# Nanobody replacements against a copper-binding protein

The target is a copper-binding protein from Pseudomonadota: MTATLKLAAALAALAIVPASSHAHHSFAMFDQQNERWIEGTVAEFQWTNPHTFIQVSVQQNGRAVVWSLEGGSPNILSRNGWRRTALQPGDKVRILLYPLRNGQPGGTFVEVHKEDGSVYYYHG

The starting nanobody, numbered sequentially along its chain, is: QVQLVESGGGLVQAGGSLRLSCAASGFIFSIARMHWYRQAPGKEREWVAAISGGGGSTHYADSVKGRFTISRDNAKNTVYLQMNSLKPEDTAVYYCNVFLMLGLDDILDYWGQGTQVTVSS

In silico complex, binder last:
């Protein structure tokens, strides 16, 4: 009866399939070579896992446009001096970011400069 | 292994000039954002200037605008800080910093050892 050999071969094949680590949410969606500054008012600072977000209201041609800026985890930011309370709704900010390649209002933040002169860096 | 080595610091009279250099190795220099920071005695480290990987975008702290110029030479893997019209308030240790994002949770962020700048009145 060869049924046990077929079953063993199937189990061996399943055991060989490696789980690829990380679905790379393509960092290539951000244009790191064409950095941009925006100036606006914080609408929300989302201190969440796995990624943080800053929603910034920017006046463009007389209209408010909300930019959605993504950052790393709270853990990464905390190592660089950020806390949940670093930004509050209403804070006036200038933000260095790498924009979305698709041209939509968004990107990944790198530095956040507050009106009081304090600066939060993505790096130390 | 990443290395950043600053040089060009020294003692200079107020109104004078210095040029700092930061020699870099151990990463792809031409795509990495480079910074100068400084730390005066008893004060927190403060950002001074930044330059994009391609060199086309430069930014400065308000306290140094018009007096300092950041530049880079990608063939020599070197970033520079030209400091003109120096003031005693510019006295600090100046640090070179590299920043490169490989992903949102994967960054290259290294600091040099620093070079002392002392501006006498």
């Amino acid at each position: 009866m060869t049924a046990t050999l077929k079953l063993a071969a199937a189990l061996a094949a399943l055991a060989i399939v490696p789980a690829s680590s990380h679905a790379h949410h393509s960092f290539a969606m951000f244009d790191q070579q064409n950095e941009r500054w925006i100036e606006g008012t914080v609408a929300e600072f989302q201190w969440t896992n796995p990624h943080t977000f800053i929603q910034v209201s920017v006046q463009q041609n007389g209209r408010a446009v909300v930019w959605s800026l993504e950052g790393g985890s709270p853990n990464i930011l905390s190592r660089n001096g950020w806390r949940r309370t670093a930004l509050q709704p209403g804070d006036k900010v200038r933000i260095l970011l790498y924009p979305l390649r698709n041209g939509q209002p968004g990107g990944t933040f790198v530095e956040v400069h507050k009106e009081d002169g304090s600066v939060y860096y993505y790096h130390g | 292994q990443v290395q950043l080595v600053e040089s060009g610091g020294g003692l200079v009279q107020a109104g004078g000039s210095l040029r700092l250099s930061c020699a870099a190795s151990g990463f792809i220099f031409s795509i990495a954002r480079m910074h100068w920071y400084r730390q005066a005695p008893g004060k927190e480290r403060e950002w001074v200037a930044a330059i994009s990987g391609g060199g086309g975008s430069t930014h400065y702290a308000d306290s140094v605008k018009g007096r300092f110029t950041i530049s880079r030479d990608n063939a020599k893997n070197t970033v520079y800080l030209q400091m003109n019209s120096l003031k005693p308030e510019d006295t600090a240790v100046y640090y070179c910093n590299v920043f490169l994002m490989l992903g949102l949770d994967d960054i290259l962020d290294y600091w040099g050892q620093g070079t002392q700048v002392t501006v006498s009145s």

All structures and binding changes here come from a computer model's assessment of predicted interfaces, and none is measured.

## CDR1 and the middle of CDR3

Problem. What happens when the binder changes from isoleucine 31 to asparagine in CDR1 and from leucine 100 to serine in CDR3?

Solution. Computed binding goes up sharply, and this mutant becomes the working design. Ile31 hydrogen-bonded to target Gln33 through its backbone, while Leu100 only grazed target Gln32. Now Asn31 bonds to Gln33 and Ser100 to Gln32. Binder Gly54 also gains a backbone-to-backbone bond with Gln33, though binder Asp109 loses its bond to target Gly124. Polar side chains plausibly suit these glutamines, but neither replacement can be credited separately.

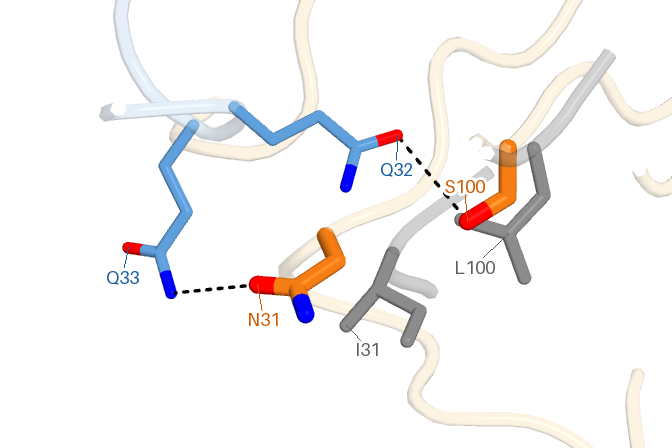
Isoleucine 31 to asparagine and leucine 100 to serine beside target Gln32 and Gln33, with old side chains gray, new ones orange and target residues blue. The close-ups each come from a single predicted structure, whose polar contacts are dashed; the text counts only contacts that most of the models share.

Problem. How does CDR3 respond to glycine 103 to serine together with leucine 104 to histidine?

Solution. Computed binding goes down steeply. Binder position 103 only brushes target Phe27 either way. Leu104 packed against target Phe27, His51, Glu70 and Gly71. His104 loses His51 but reaches target Gly72 and hydrogen-bonds to Glu70 and Tyr122. Meanwhile, binder Asn31, Met101 and Asp105 each lose a contact, so the polar ring may fit at its neighbors' expense.

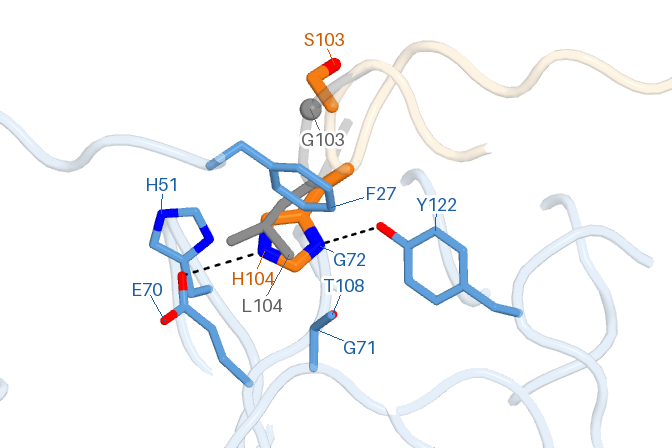
Glycine 103 to serine and leucine 104 to histidine, with target Phe27, His51, Glu70 and Tyr122.

Problem. What follows from phenylalanine 99 to threonine in the binder's CDR3?

Solution. The result is a large drop in computed binding. Phe99 lay against target Tyr98, Val110 and His123, whereas Thr99 reaches only His123. Binder Arg33 and His59 also lose contacts with target Glu35. Threonine is probably too small to cover this largely aromatic patch.

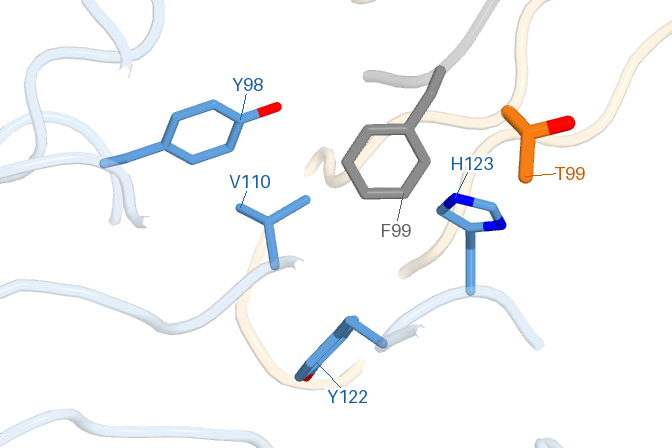
Phenylalanine 99 to threonine, with target Tyr98, Val110, Tyr122 and His123.

Problem. In CDR1, what is the effect of serine 30 to alanine plus asparagine 31 to threonine?

Solution. Computed binding goes far down. Both original residues hydrogen-bonded to target Gln33. Ala30 can bond only through its backbone, Thr31 merely rests against Gln33, and binder Arg33 stops packing on target Glu35. Weaker hydrogen bonding to the glutamine is a likely cause, although the replacements cannot be separated.

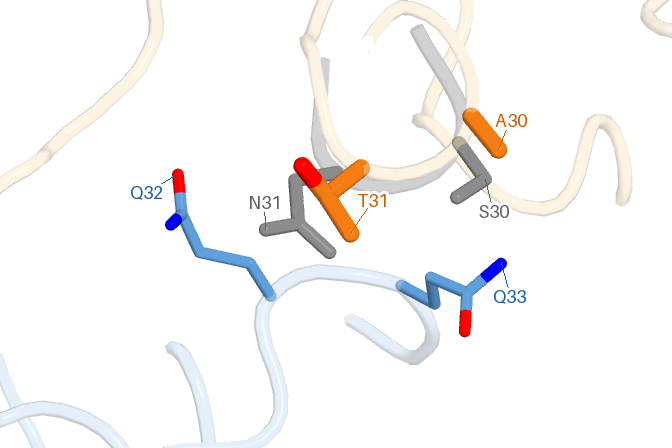
Serine 30 to alanine and asparagine 31 to threonine, with target Gln32 and Gln33.

Problem. What does glycine 103 to serine do in CDR3 by itself?

Solution. Computed binding goes up, and Ser103 joins the working design. Like the glycine, it hardly touches target Phe27, so contacts do not explain the gain. Serine may restrict the loop's flexibility. The result also points to His104 as the source of the earlier paired mutant's loss.

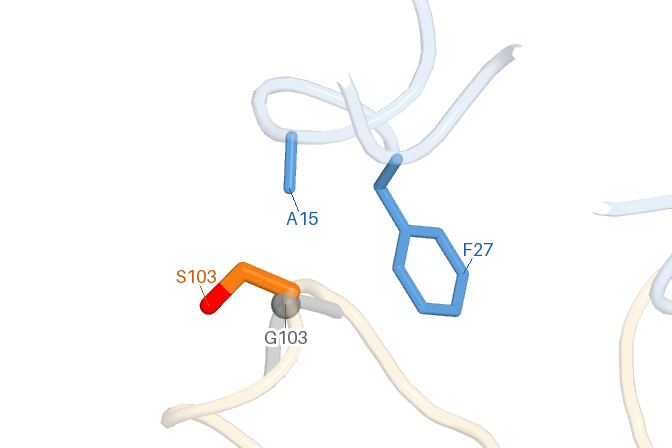
Glycine 103 to serine near target Ala15 and Phe27, with the old binder laid onto the new pose.

## The start of CDR1 and the flanks of CDR3

Problem. How does the binder fare with glycine 26 to serine, at the start of CDR1?

Solution. Down goes computed binding, by a wide margin. Neither residue holds a steady contact with the target, yet the pose shifts. Binder Ser30, Ser57 and Asp109 lose hydrogen bonds to target Gln33, Glu35 and His123, respectively. Glycine may permit a backbone shape that positions the loop.

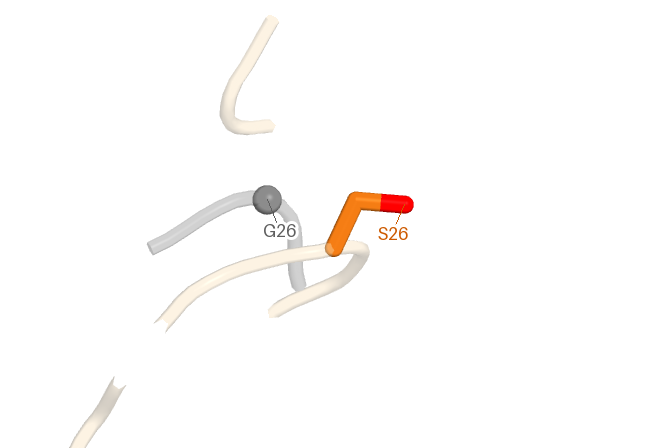
Glycine 26 to serine, with the old binder laid onto the new pose and no target residue near enough to draw.

Problem. What comes of aspartate 109 to tyrosine, late in CDR3?

Solution. This replacement raises computed binding and is carried forward. Asp109 both hydrogen-bonded to target His123 and packed against it, while Tyr109 keeps only the packing. An aromatic ring may offer the histidine a broader surface, and it avoids the cost of stripping water from a charge.

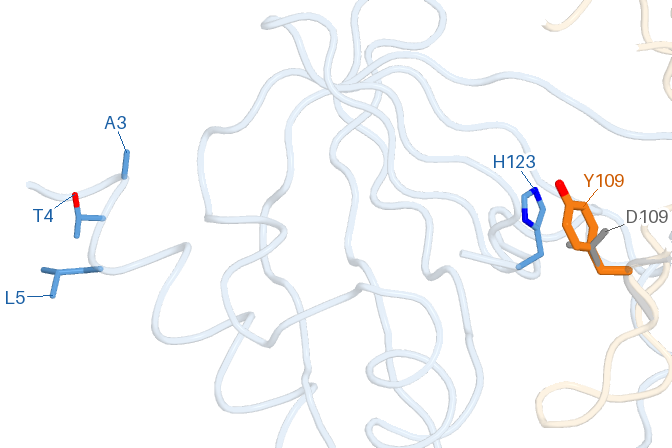
Aspartate 109 to tyrosine, with target Ala3, Thr4, Leu5 and His123.

Problem. What is the outcome of serine 100 to proline in CDR3?

Solution. Computed binding falls heavily. In the working design, Ser100 now only skims target Gln32, but with Pro100 the binder cannot be placed reliably. Proline restricts the backbone and lacks an amide hydrogen, so it may distort the stretch between binder Phe99 and Met101.

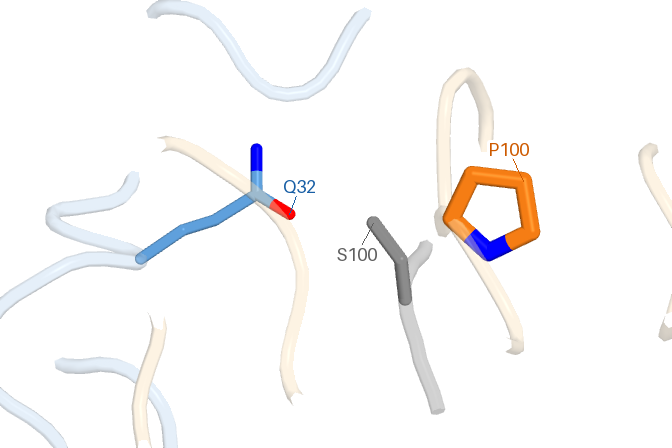
Serine 100 to proline beside target Gln32.

Problem. At the same binder position, what about serine 100 to aspartate?

Solution. Computed binding goes down a long way. Asp100 hydrogen-bonds to target Gln32, which the serine scarcely reached. However, binder Ser30 loses its bond to target Gln33, and binder Arg33 comes off target Leu96. The added charge may disturb nearby contacts that matter more than the new bond.

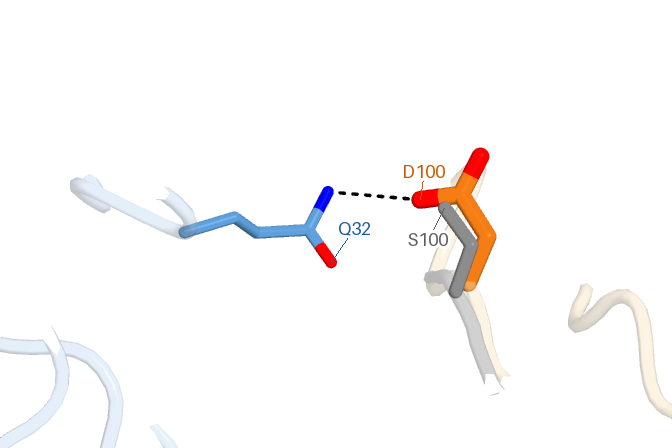
Serine 100 to aspartate beside target Gln32.

## CDR2 and the CDR3 loop

Problem. What does serine 52 to lysine do in CDR2?

Solution. It lowers computed binding greatly. Ser52 packed against target Glu35, and Lys52 adds a salt bridge to it. But binder Ser30 and Gly54 lose their bonds to target Gln33, and binder Arg33 leaves target Leu96. Arg33 already pairs with Glu35 in the working design, so another long, positive side chain may crowd the site.

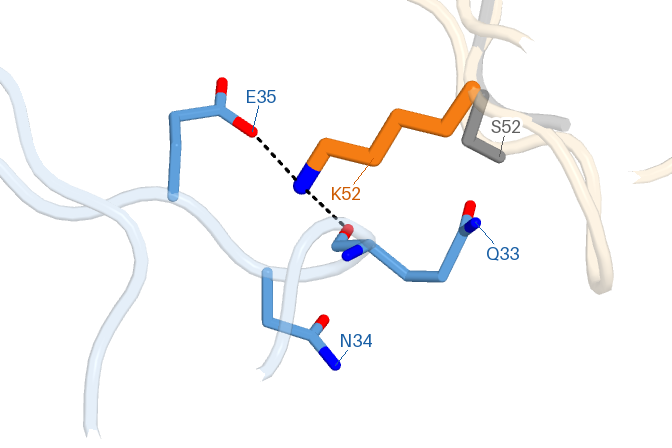
Serine 52 to lysine near target Gln33, Asn34 and Glu35, with the old binder laid onto the new pose.

Problem. How does serine 103 to tryptophan affect CDR3?

Solution. A steep decline in computed binding follows. Ser103 lightly touched target Phe27, whereas Trp103 finds no lasting partner and the pose moves. Binder Met101 and Leu104 both lose Phe27, and Leu104 also loses target Phe30. Since glycine and serine both fit here, the ring's bulk is a likely cause.

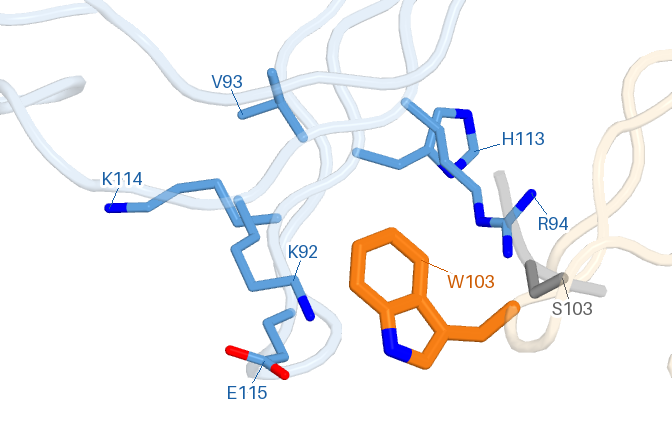
Serine 103 to tryptophan near target Lys92, Arg94, His113 and Glu115, with the old binder laid onto the new pose.

Problem. What results from phenylalanine 99 to proline in CDR3?

Solution. Computed binding goes down drastically. Phe99 covered target Tyr98, Val110, Tyr122 and His123, and the mutant has no dependable pose. Proline removes the aromatic surface and constrains the backbone, and either could contribute.

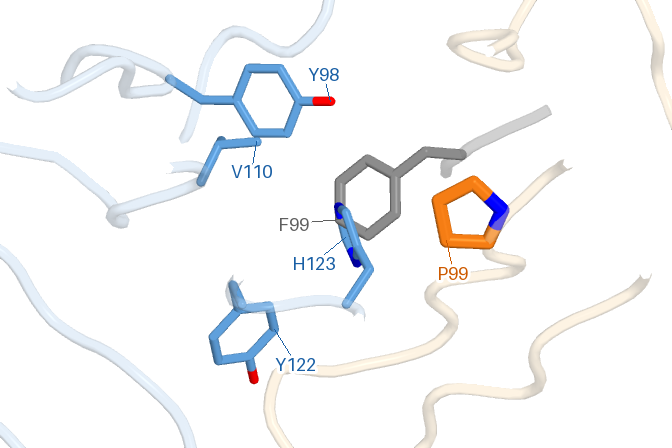
Phenylalanine 99 to proline, with target Tyr98, Val110, Tyr122 and His123.

Problem. What about aspartate 105 to glycine, further along CDR3?

Solution. This mutant shows a large fall in computed binding. Asp105 hydrogen-bonded to the backbone of target Ser73 and packed against target Ile76. With Gly105, the binder's position becomes uncertain. Removing the side chain probably releases an anchor while also loosening the loop.

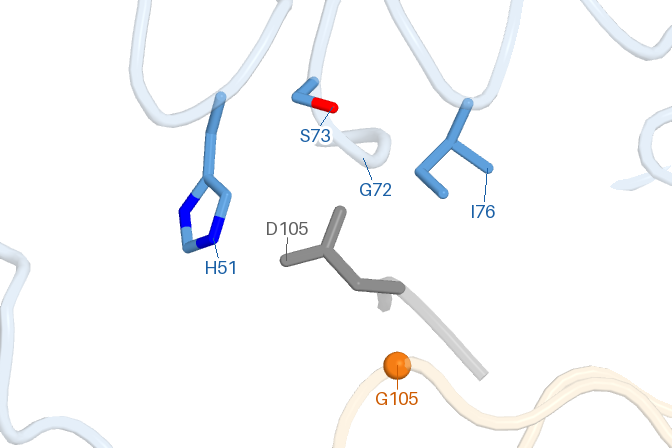
Aspartate 105 to glycine near target His51, Gly72, Ser73 and Ile76, with the mutant laid onto the earlier design's pose.

## The site between target Phe27 and Glu70

Problem. What is the effect of leucine 104 to arginine in CDR3?

Solution. Computed binding goes down. Leu104 packed against target Phe27, Phe30, His51, Glu70 and Gly71. Arg104 forms a salt bridge with Glu70 and a hydrogen bond to the backbone of target His25, but gives up Phe30 and Gly71. Binder Asn31 gains packing on target Gln32. The new contacts apparently do not repay the loss of a snug nonpolar fit.

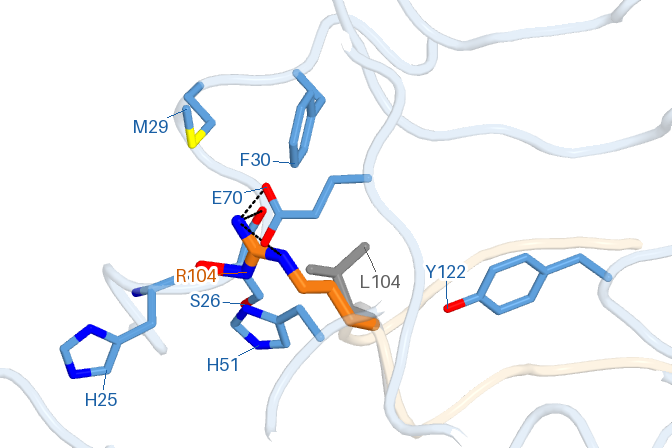
Leucine 104 to arginine, with target His25, Phe30, His51, Glu70 and Tyr122.

Problem. How does the binder respond to leucine 104 to alanine?

Solution. Here too, computed binding drops. Ala104 keeps the backbone hydrogen bond to target Tyr122, but of leucine's packing partners only target Phe27 remains. Binder Met101 also loses target Thr108. A methyl group probably leaves the site underfilled.

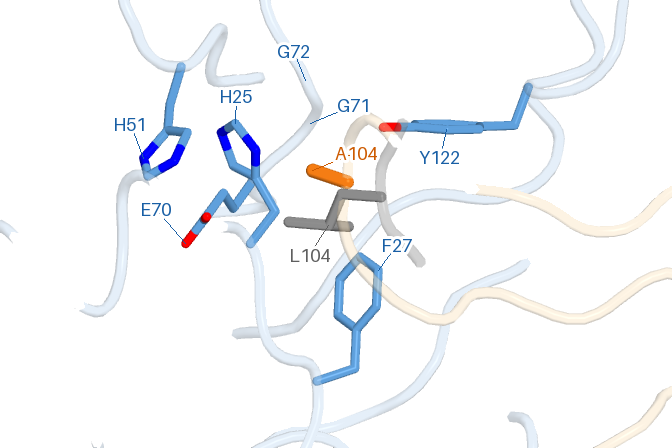
Leucine 104 to alanine, with target Phe27, His51, Glu70, Gly71 and Tyr122.

Problem. What happens with glycine 53 to proline in CDR2 alongside leucine 104 to isoleucine in CDR3?

Solution. The pair sends computed binding down. Gly53 grazed target Gln33, while Pro53 packs against target Gln32. Ile104 retains target His51, Glu70 and Gly71 but loses Phe27 and Phe30. Binder Asp105 trades its bond to target Ser73 for one to His51, and binder Phe99 loses target Tyr98. Isoleucine's earlier branch point may fit poorly, though the proline could also be responsible.

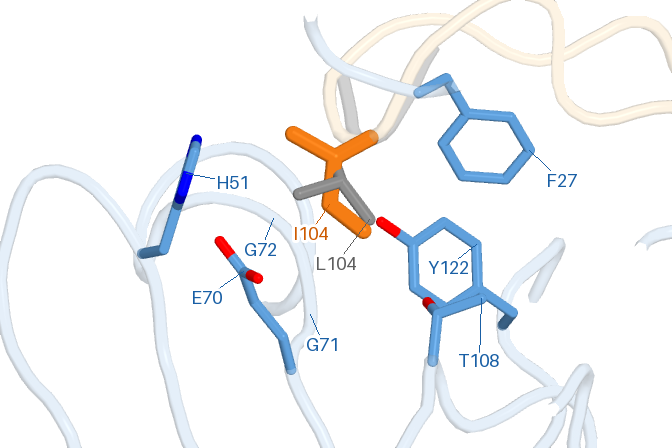
Leucine 104 to isoleucine, with target Phe27, His51, Glu70, Gly71 and Tyr122.

## The Tyr98 patch and the Gln33 edge

Problem. What follows from phenylalanine 99 to serine in CDR3?

Solution. Computed binding sinks far below that of the working design. Ser99 only brushes target Tyr98 and His123, and loses Val110 and Tyr122. Binder Ser100 gains a bond to target Gln32, but binder Arg33 loses its salt bridge to target Glu111, and binder Ser30 and His59 lose hydrogen bonds. As with threonine and proline, the missing aromatic ring is the likely explanation.

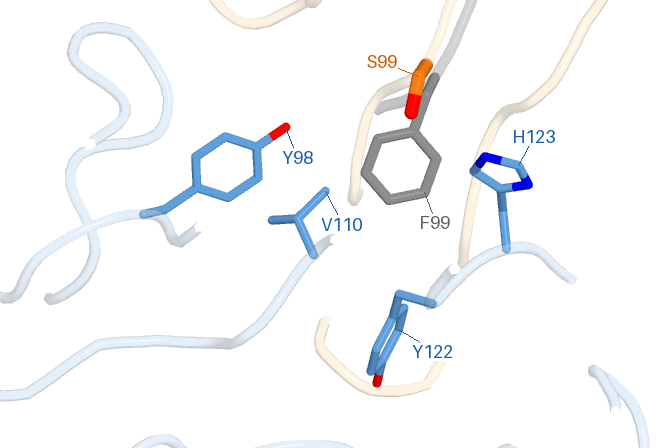
Phenylalanine 99 to serine, with target Tyr98, Val110, Tyr122 and His123.

Problem. What do serine 30 to asparagine in CDR1 and leucine 102 to isoleucine in CDR3 do together?

Solution. Computed binding stays about level, and the working design is kept. Asn30 barely reaches target Gln33, to which Ser30 hydrogen-bonded. Binder position 102 only grazes target Phe27 with either side chain. The Ser30 bond thus looks dispensable, unless the isoleucine offsets its loss.

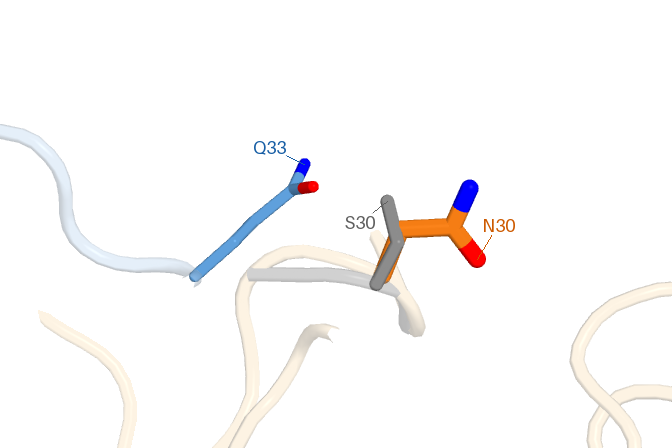
Serine 30 to asparagine beside target Gln33.

## The whole interface

The best design carries isoleucine 31 to asparagine, leucine 100 to serine, glycine 103 to serine and aspartate 109 to tyrosine. Its computed binding is far above that of the start, and its interface is predicted with confidence.

Its sequence is: QVQLVESGGGLVQAGGSLRLSCAASGFIFSNARMHWYRQAPGKEREWVAAISGGGGSTHYADSVKGRFTISRDNAKNTVYLQMNSLKPEDTAVYYCNVFSMLSLDDILYYWGQGTQVTVSS

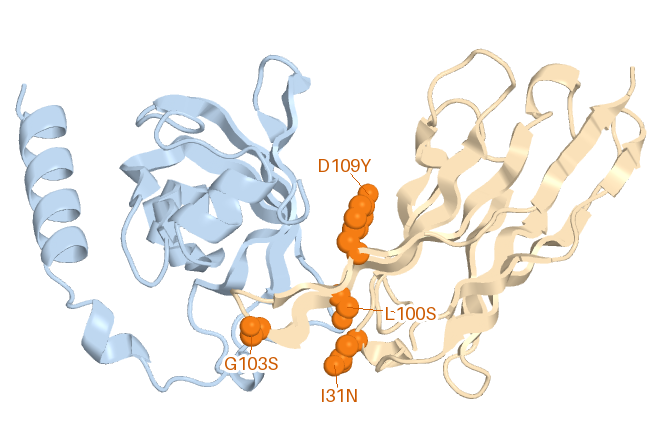
The final complex, with the target pale blue, the binder pale orange and side chains that differ from the start shown as orange spheres.

The predictions favor a CDR3 that covers the target's aromatic and nonpolar surfaces. Binder position 99 calls for a large ring against target Tyr98, Val110, Tyr122 and His123. At 104, leucine does best among the residues tried, reaching target Phe27 and Phe30. Binder Asp105 appears to anchor the loop at target Ser73 and Ile76, and tyrosine is preferred to aspartate at 109, beside target His123. Binder Met101 also packs broadly, though it is never varied.

Along the polar edge, the predictions favor binder Asn31 with Ser100 near target Gln33 and Gln32. Binder Arg33, also never varied, pairs with target Glu35 and Glu111. Small residues suit binder positions 52 and 103, with serine at each, and glycine is preferred at 26.

The predictions argue against shrinking binder residues 99, 104 or 105, placing proline at 99 or 100, or adding bulk at 103. They also disfavor new charges at 52, 100 and 104, where each added polar contact comes at the expense of existing ones.